# Varying a nanobody against a pyridoxamine 5'-phosphate oxidase domain protein

The surface this nanobody covers combines a helical stretch of leucines, methionine and arginines with neighbouring strands and loops that carry aromatic side chains. It belongs to a pyridoxamine 5'-phosphate oxidase N-terminal domain-containing protein from Actinomycetes.

Target sequence: MAGLEQLGSEKYALLTTFRRDGRAVATPLWVVPDGSGLGFWTVADSGKVKRIRNSGRVTVAPCDMRGKPTGEPVEATARIGDQADFQRVAGTLKKKYGLMGRLTVLGSRLRRGADGTVVVLVS

Starting nanobody: AVQLQASGGGFVQPGGSLRLSCAASGFTPSIDAVGWFRQAPGKEREFVSAILLFGGSTYYADSVKGRFTISRDNSKNTVYLQMNSLRAEDTATYYCAAMEFLSGEQSFPYYYWGQGTQVTVSS

Co-folded model of the target and the binder:
């Protein structure tokens, strides 16, 4: 809990999801606090979302923008958020990343439509 | 390859105007926006303005709203930054960048940077 919660203050976090055969796939993402857990925002039609729907097991580590870990991974559980979760996490993301957060979310919604992105909640 | 070249910088007195140009080539369909950033010595690079390639919406940092105008000439694949009412604090190297908002499943912009052009506002 304490290690996971602190990751919400990082600029980037490395979210690792797992294939059915157990192989790890790591993706660097913007991260925000969400209660005592974390929120992520990502493409709805993506491999990480498919993997999370299959298995909620994940790890999260701090990283640089290229995905190089800068700290130890924390074991956690992920789920795909609903519309209320989306509004909350996207709102927090816009505040944390300022104008670039607003630009990125709005621009992505204009190009991909309202259902083209989702949030991932990690606890 | 995505390439960007910023030009149009120079010396100007406070209250003066400059127009920067960003010539772009090699854009892929994944490019979402072109923006202007600036960096003063000893400071981090900061967002100035952006224009979305889809829909043409424009965005400005609060520090430049009402003074700077971003525009795009679609026929020349060129983005301009008209800078009016310049102040000493606008002194910086200005860079243009192409942005992909959701490239490679990441949830943060990927930047293709051009070379900068110097703007100096001094009496």
């Amino acid at each position: 809990m304490a290690g996971l919660e602190q990751l919400g203050s990082e600029k980037y976090a490395l979210l690792t999801t797992f294939r059915r055969d157990g192989r790890a796939v790591a993706t660097p993402l913007w991260v925000v606090p969400d209660g005592s857990g974390l929120g992520f925002w990502t493409v709805a039609d993506s491999g990480k979302v498919k993997r999370i729907r299959n298995s909620g097991r994940v790890t999260v580590a701090p990283c640089d923008m290229r995905g190089k870990p800068t700290g130890e991974p924390v074991e956690a559980t992920a789920r795909i958020g609903d519309q209320a979760d989306f509004q909350r996490v996207a709102g927090t993301l816009k505040k944390k990343y300022g104008l670039m957060g607003r630009l990125t979310v709005l621009g992505s919604r204009l190009r991909r439509g309202a259902d083209g992105t989702v949030v991932v909640l990690v606890s | 390859a995505v390439q960007l070249q910023a030009s149009g910088g120079g010396f100007v007195q406070p209250g003066g105007s400059l127009r920067l140009s960003c010539a772009a080539s090699g854009f892929t369909p994944s490019i979402d926006a072109v923006g202007w950033f600036r960096q003063a010595p000893g400071k981090e690079r900061e967002f100035v303005s952006a224009i979305l390639l889809f829909g043409g919406s424009t965005y400005y940092a609060d520090s430049v709203k009402g003074r700077f105008t971003i525009s795009r000439d679609n026929s020349k694949n060129t983005v301009y930054l008209q800078m009016n009412s310049l102040r000493a604090e606008d002194t910086a190297t200005y860079y243009c960048a192409a942005m992909e908002f959701l490239s490679g499943e990441q949830s943060f912009p990927y930047y293709y940077w051009g070379q900068g052009t110097q703007v100096t506002v001094s009496s």

All structures and binding outcomes here come from a prediction model, not from measurement. Residues are numbered sequentially along each chain, without an antibody numbering scheme. Each variant is compared with the working design, the best sequence up to that point.

## F108Y

Our model estimates that F108Y leaves binding about unchanged. In the binder's CDR3 loop, F108 rests against target Y12, P28, L29, W30 and M65. Tyrosine, with its added hydroxyl, keeps only P28 and L29, and binder P109 loses target M100. The contacts do not explain why these losses cost so little. F108 stays.

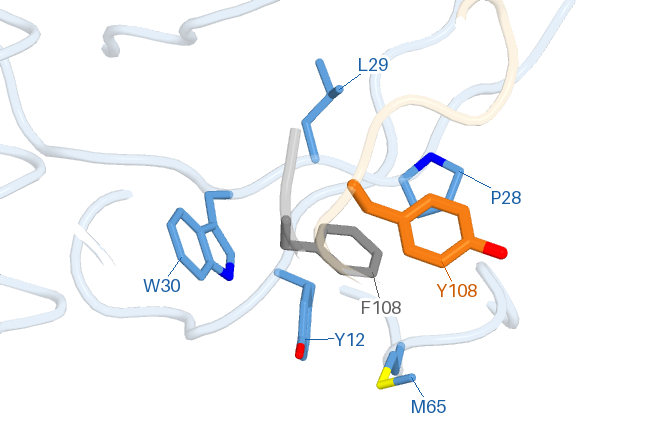
F108Y beside target Y12, P28, L29, W30 and M65, with the old side chain gray, the new one orange and target residues blue. The close-ups each come from a single predicted structure, whose polar contacts are dashed; only those that persist from model to model count as bonds in the text.

## E105F

In the E105F variant, predicted binding is stronger than in the working design. CDR3's E105 forms a salt bridge with target K48 and hydrogen bonds to G47 and K48. Phenylalanine gives these up and only grazes target T27 and P28, while binder L102 trades packing on target R112 for T42.

The contacts offer no clear reason for the gain, though a charged group's bonds may not repay the cost of shedding its water. E105F is carried forward.

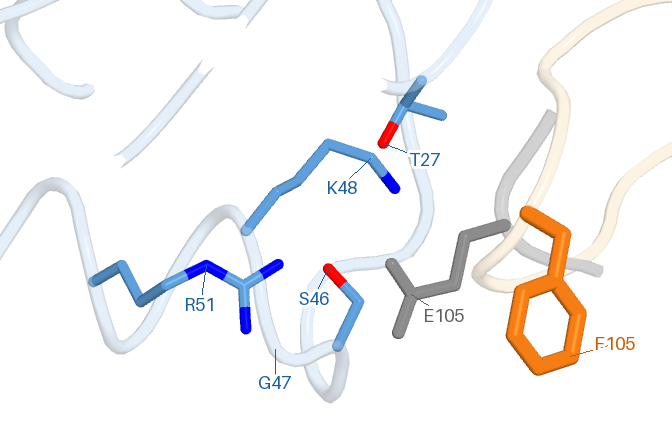
E105F with target T27, S46, G47, K48 and R51.

## F105L

Adding F105L to the binder should make little difference to binding. Leucine brushes target T27 and P28 just as phenylalanine does, although binder S107 stops packing against target W41. This suggests that the advantage over glutamate does not require an aromatic ring. F105 stays.

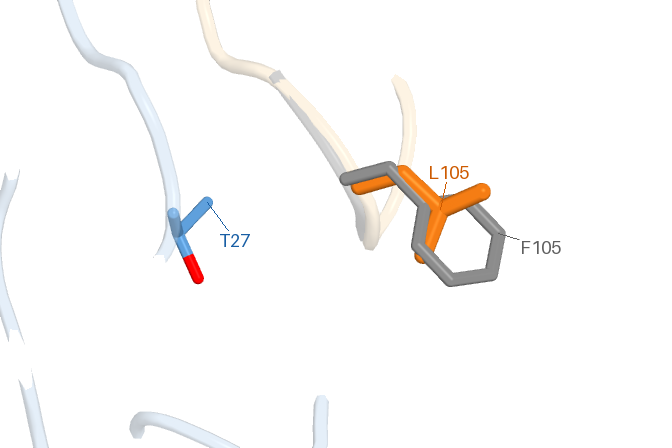
F105L near target T27.

## F108M

Once F108M is made, the binder is expected to grip more loosely than the working design. Methionine reaches the same target residues as phenylalanine, but a flexible chain may fill the site less well than a flat ring.

Its neighbours also shift. Binder S107 gains contact with target T42 but loses its hydrogen bond to the W30 backbone and its packing on W41. Binder G104 loses its backbone hydrogen bond to target K48. The edit is dropped.

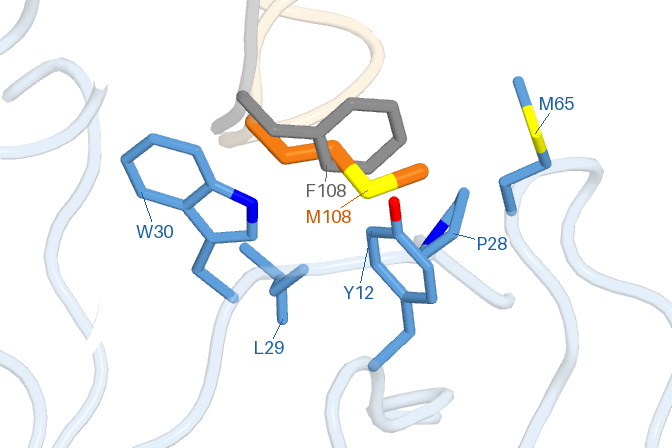
F108M among target Y12, P28, L29, W30 and M65.

## Y59W and L102I

Relative to the working design, Y59W with L102I makes the modelled interaction stronger. In CDR2, Y59 lies against target L103, whereas the larger tryptophan spans L99, R102, L103 and L106 along the helix. In CDR3, isoleucine keeps leucine's contacts with target W41, T42 and V43 and its backbone hydrogen bond to R112, and adds packing against R112.

Broader nonpolar contact plausibly helps, but neither edit can be credited separately. Both are carried forward.

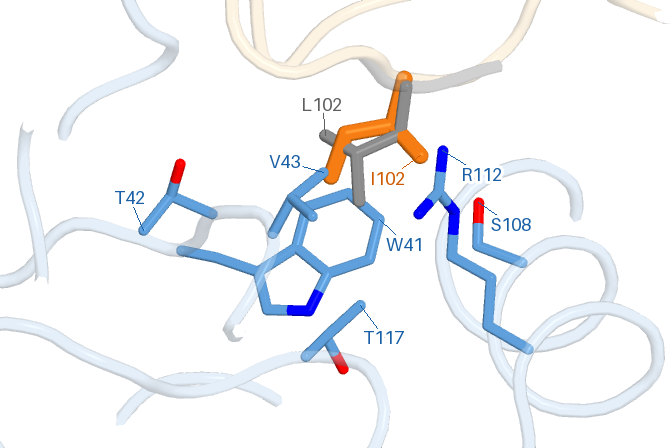
L102I with target W41, T42, V43, S108, R112 and T117.

## L52R

Our model estimates that L52R greatly diminishes binding. CDR2's L52 lightly touches target L103, G107 and L110. With arginine, the binder cannot be placed reliably, so there are no new contacts to interpret. A long, charged side chain probably suits this nonpolar helix face poorly. L52 stays.

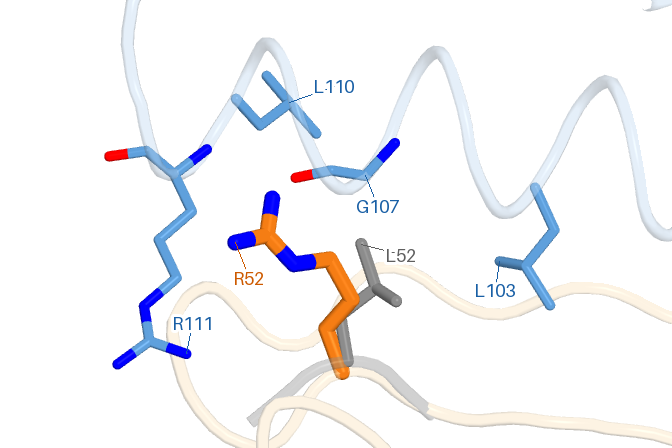
L52R laid onto the earlier design's pose, with target L103, G107, L110 and R111.

## I31W

In the I31W variant, computed binding is about as strong as in the working design. CDR1's I31 skims target R111, and W31 makes a backbone hydrogen bond to it. Such a bond needs no particular side chain, and the large ring appears to find nothing to rest on. The edit is not kept.

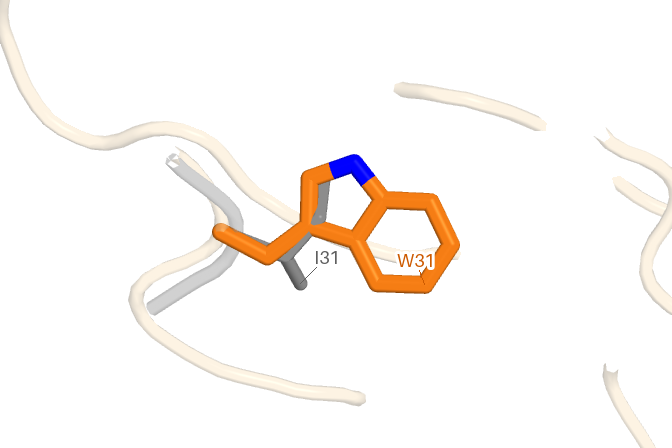
I31W, with no target residue close enough to be drawn.

## A50S

Adding A50S should leave binding much the same. Alanine and serine at this CDR2 position both make only marginal contact with target L103. Serine's hydroxyl gains no partner on the target and seems small enough to be tolerated. A50 stays.

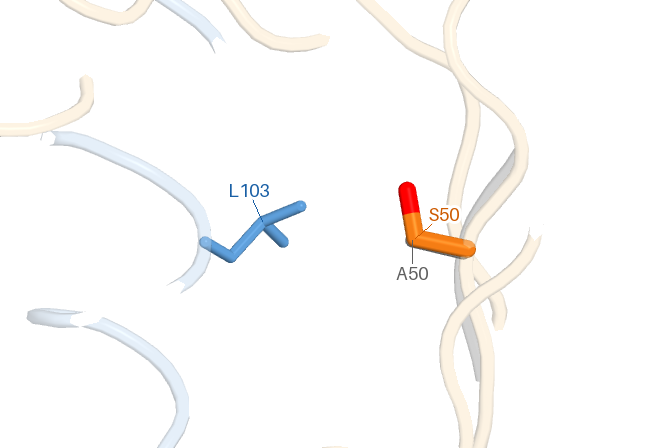
A50S beside target L103.

## S30K and S103R

With S30K and S103R made, the binder is predicted to hold the target more loosely. CDR1 position 30 grazes target R111 before and after. In CDR3, S103 lightly touches target V43 and R112, while arginine finds no stable contact. Binder I102 also loses its hold on target T42 and R112, although binder F105 gains a backbone hydrogen bond to K48.

New positive charges near the target's arginines may be unfavorable, but the pair does not show which edit matters. Neither is kept.

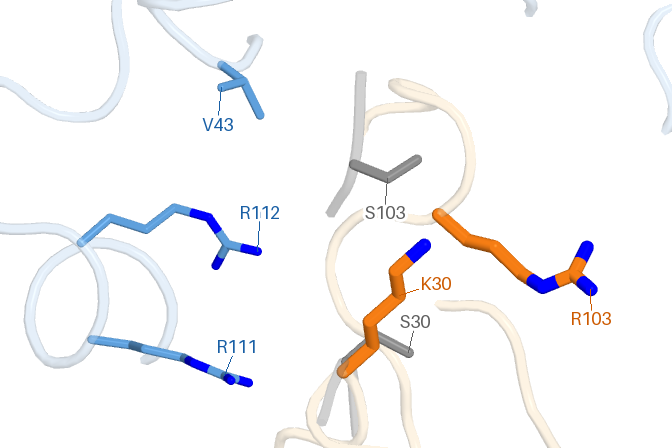
S30K and S103R with target V43, R111 and R112.

## G104E

Compared with the working design, G104E strengthens the predicted interaction. Glycine at this CDR3 position offers only a backbone hydrogen bond to target K48. Glutamate keeps that bond and settles against target S46, and binder S107 gains contact with target L29.

No salt bridge appears, so the benefit may come from added packing or from a less flexible loop. G104E is carried forward.

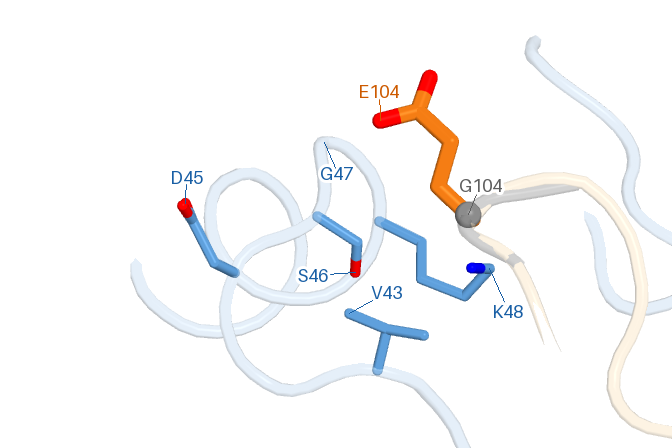
G104E with target V43, D45, S46, G47 and K48.

## I102E

Our model estimates that I102E reduces binding. Isoleucine sits against target W41, T42, V43 and R112. Glutamate gains a salt bridge with R112 and a hydrogen bond to S108, but gives up T42 and V43. Binder S107 also loses its contact with target L29 and its bond to the W30 backbone.

The new polar bonds apparently do not make up for placing a charge in a partly hydrophobic site. I102 stays.

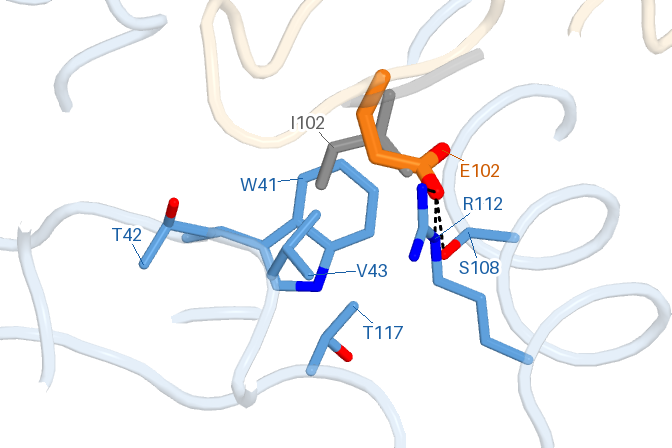
I102E with target W41, T42, V43, S108, R112 and T117.

## S30D and D32Q

In the variant with S30D and D32Q, modelled binding is far weaker than in the working design. Target R111 initially has a backbone hydrogen bond from binder S30 and a salt bridge with binder D32. Afterwards the salt bridge comes from D30, and Q32 merely leans on R111. Binder L52 gains packing on target L103, while binder S107 loses target L29 and its bond to W30.

Where the negative charge sits may matter, though the effects of the edits cannot be separated. Both are dropped.

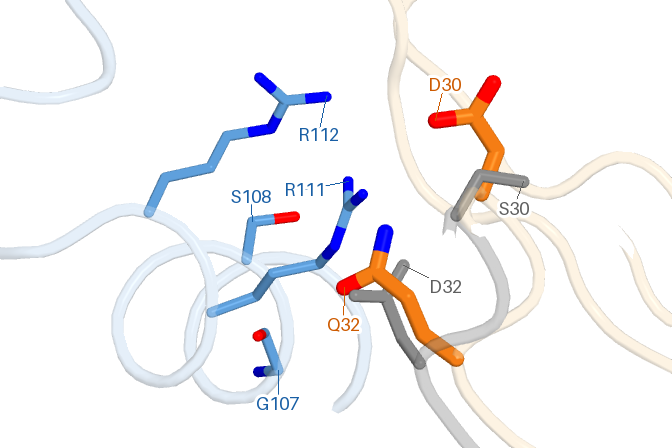
S30D and D32Q with target G107, S108, R111 and R112.

## F108M in the updated working design

Adding F108M to the design that now includes W59, I102 and E104 should make binding much weaker. Methionine again meets the same target residues as phenylalanine, and binder S107 again loses its bond to the target W30 backbone and its packing on W41. The repetition suggests that the ring helps position its neighbour. F108 stays.

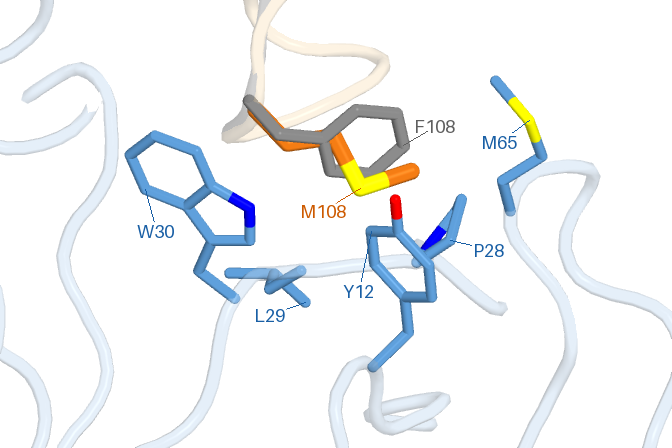
F108M with target Y12, P28, L29, W30 and M65.

## S30A and Y111N

Once S30A and Y111N are made, the binder is expected to grip about as tightly as the working design. Binder S30's backbone hydrogen bond to target R111 gives way to a glancing contact. CDR3's Y111 lies against target M100, whereas asparagine has no lasting partner. Both contacts seem dispensable, unless the edits offset each other. Neither edit is kept.

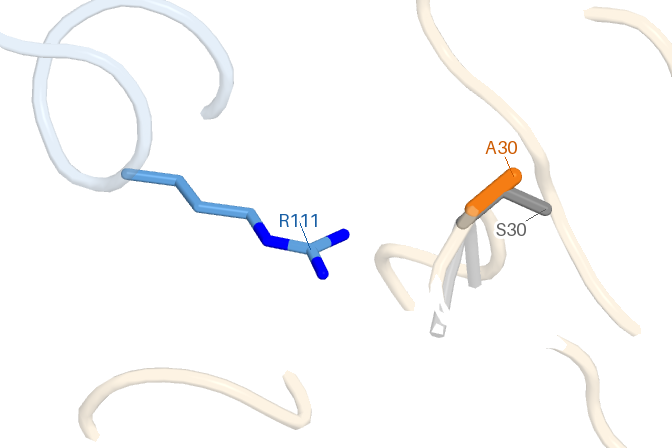
S30A beside target R111.

## Q106R

Relative to the working design, Q106R makes the computed interaction stronger. Glutamine and arginine at this CDR3 position both just skim target T27, P28 and L29. Nearby, binder I102 exchanges target T42 for S108. These small changes do not explain the gain. Q106R is carried forward.

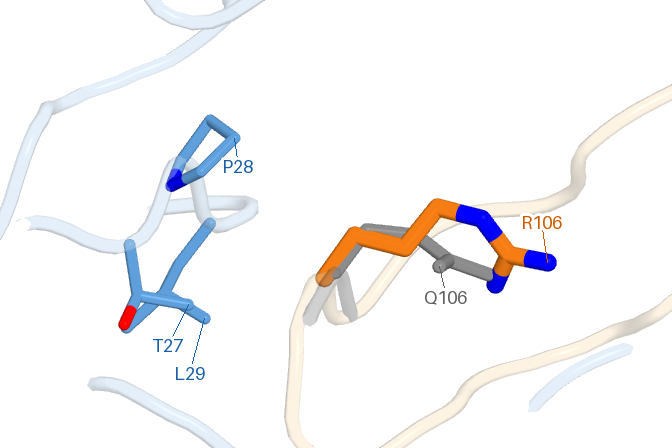
Q106R near target T27, P28 and L29.

## F105R and F108H

Our model estimates that F105R with F108H diminishes binding. Binder position 105 stays in faint contact with target T27 and P28. Histidine at 108 loses target L29 but hydrogen bonds to the M65 backbone. Binder M99 gains contact with target M100, and binder S107 replaces its earlier bond to target W30 with backbone-to-backbone bonds to P28 and W30.

A smaller, more polar ring may suit this hydrophobic patch less well, but the arginine could also be responsible. Both edits are dropped.

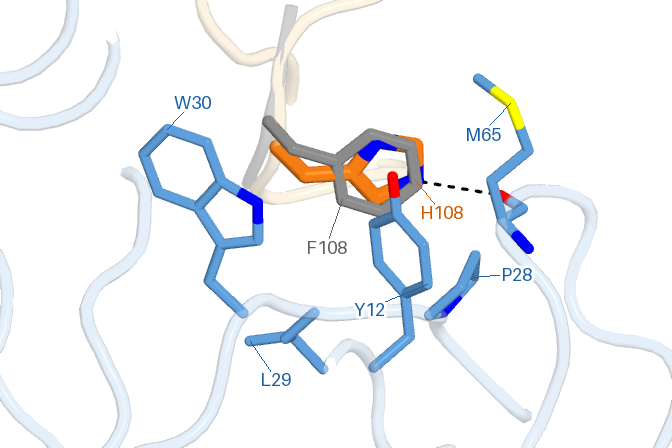
F108H among target Y12, P28, L29, W30 and M65.

## The design with Y59W, L102I, G104E, E105F and Q106R

The best design overall carries these five edits. It is predicted to bind far better than the starting nanobody, and its interface is modelled with confidence.

Final sequence: AVQLQASGGGFVQPGGSLRLSCAASGFTPSIDAVGWFRQAPGKEREFVSAILLFGGSTWYADSVKGRFTISRDNSKNTVYLQMNSLRAEDTATYYCAAMEFISEFRSFPYYYWGQGTQVTVSS

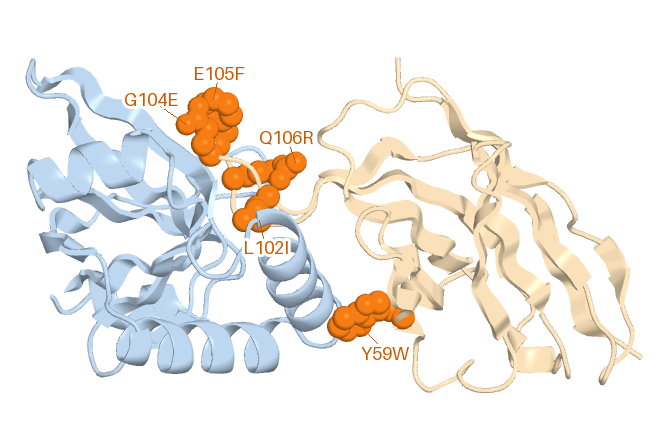
The whole final complex, with the target pale blue, the binder pale orange and side chains that differ from the start as orange spheres.

## What this target wants from a binder

The predictions favor broad hydrophobic cover of the target helix around L103, supplied by binder F47, F54, W59 and F101. Beside it, they favor keeping binder D32 paired with target R111, although D32 is only varied together with S30.

In CDR3, they favor phenylalanine or tyrosine at 108, facing target P28 and L29, and a nonpolar side chain such as isoleucine at 102, against target W41 and V43. Binder S107 bonds to the target backbone at W30 and W41. Along the same loop, the model prefers glutamate to glycine at 104, phenylalanine or leucine to glutamate at 105, and arginine to glutamine at 106.

The predictions argue against arginine at binder position 52, glutamate at 102 and methionine at 108, and against the pairs S30K with S103R, S30D with D32Q, and F105R with F108H. On this surface, an extra salt bridge or hydrogen bond does not by itself signal tighter predicted binding.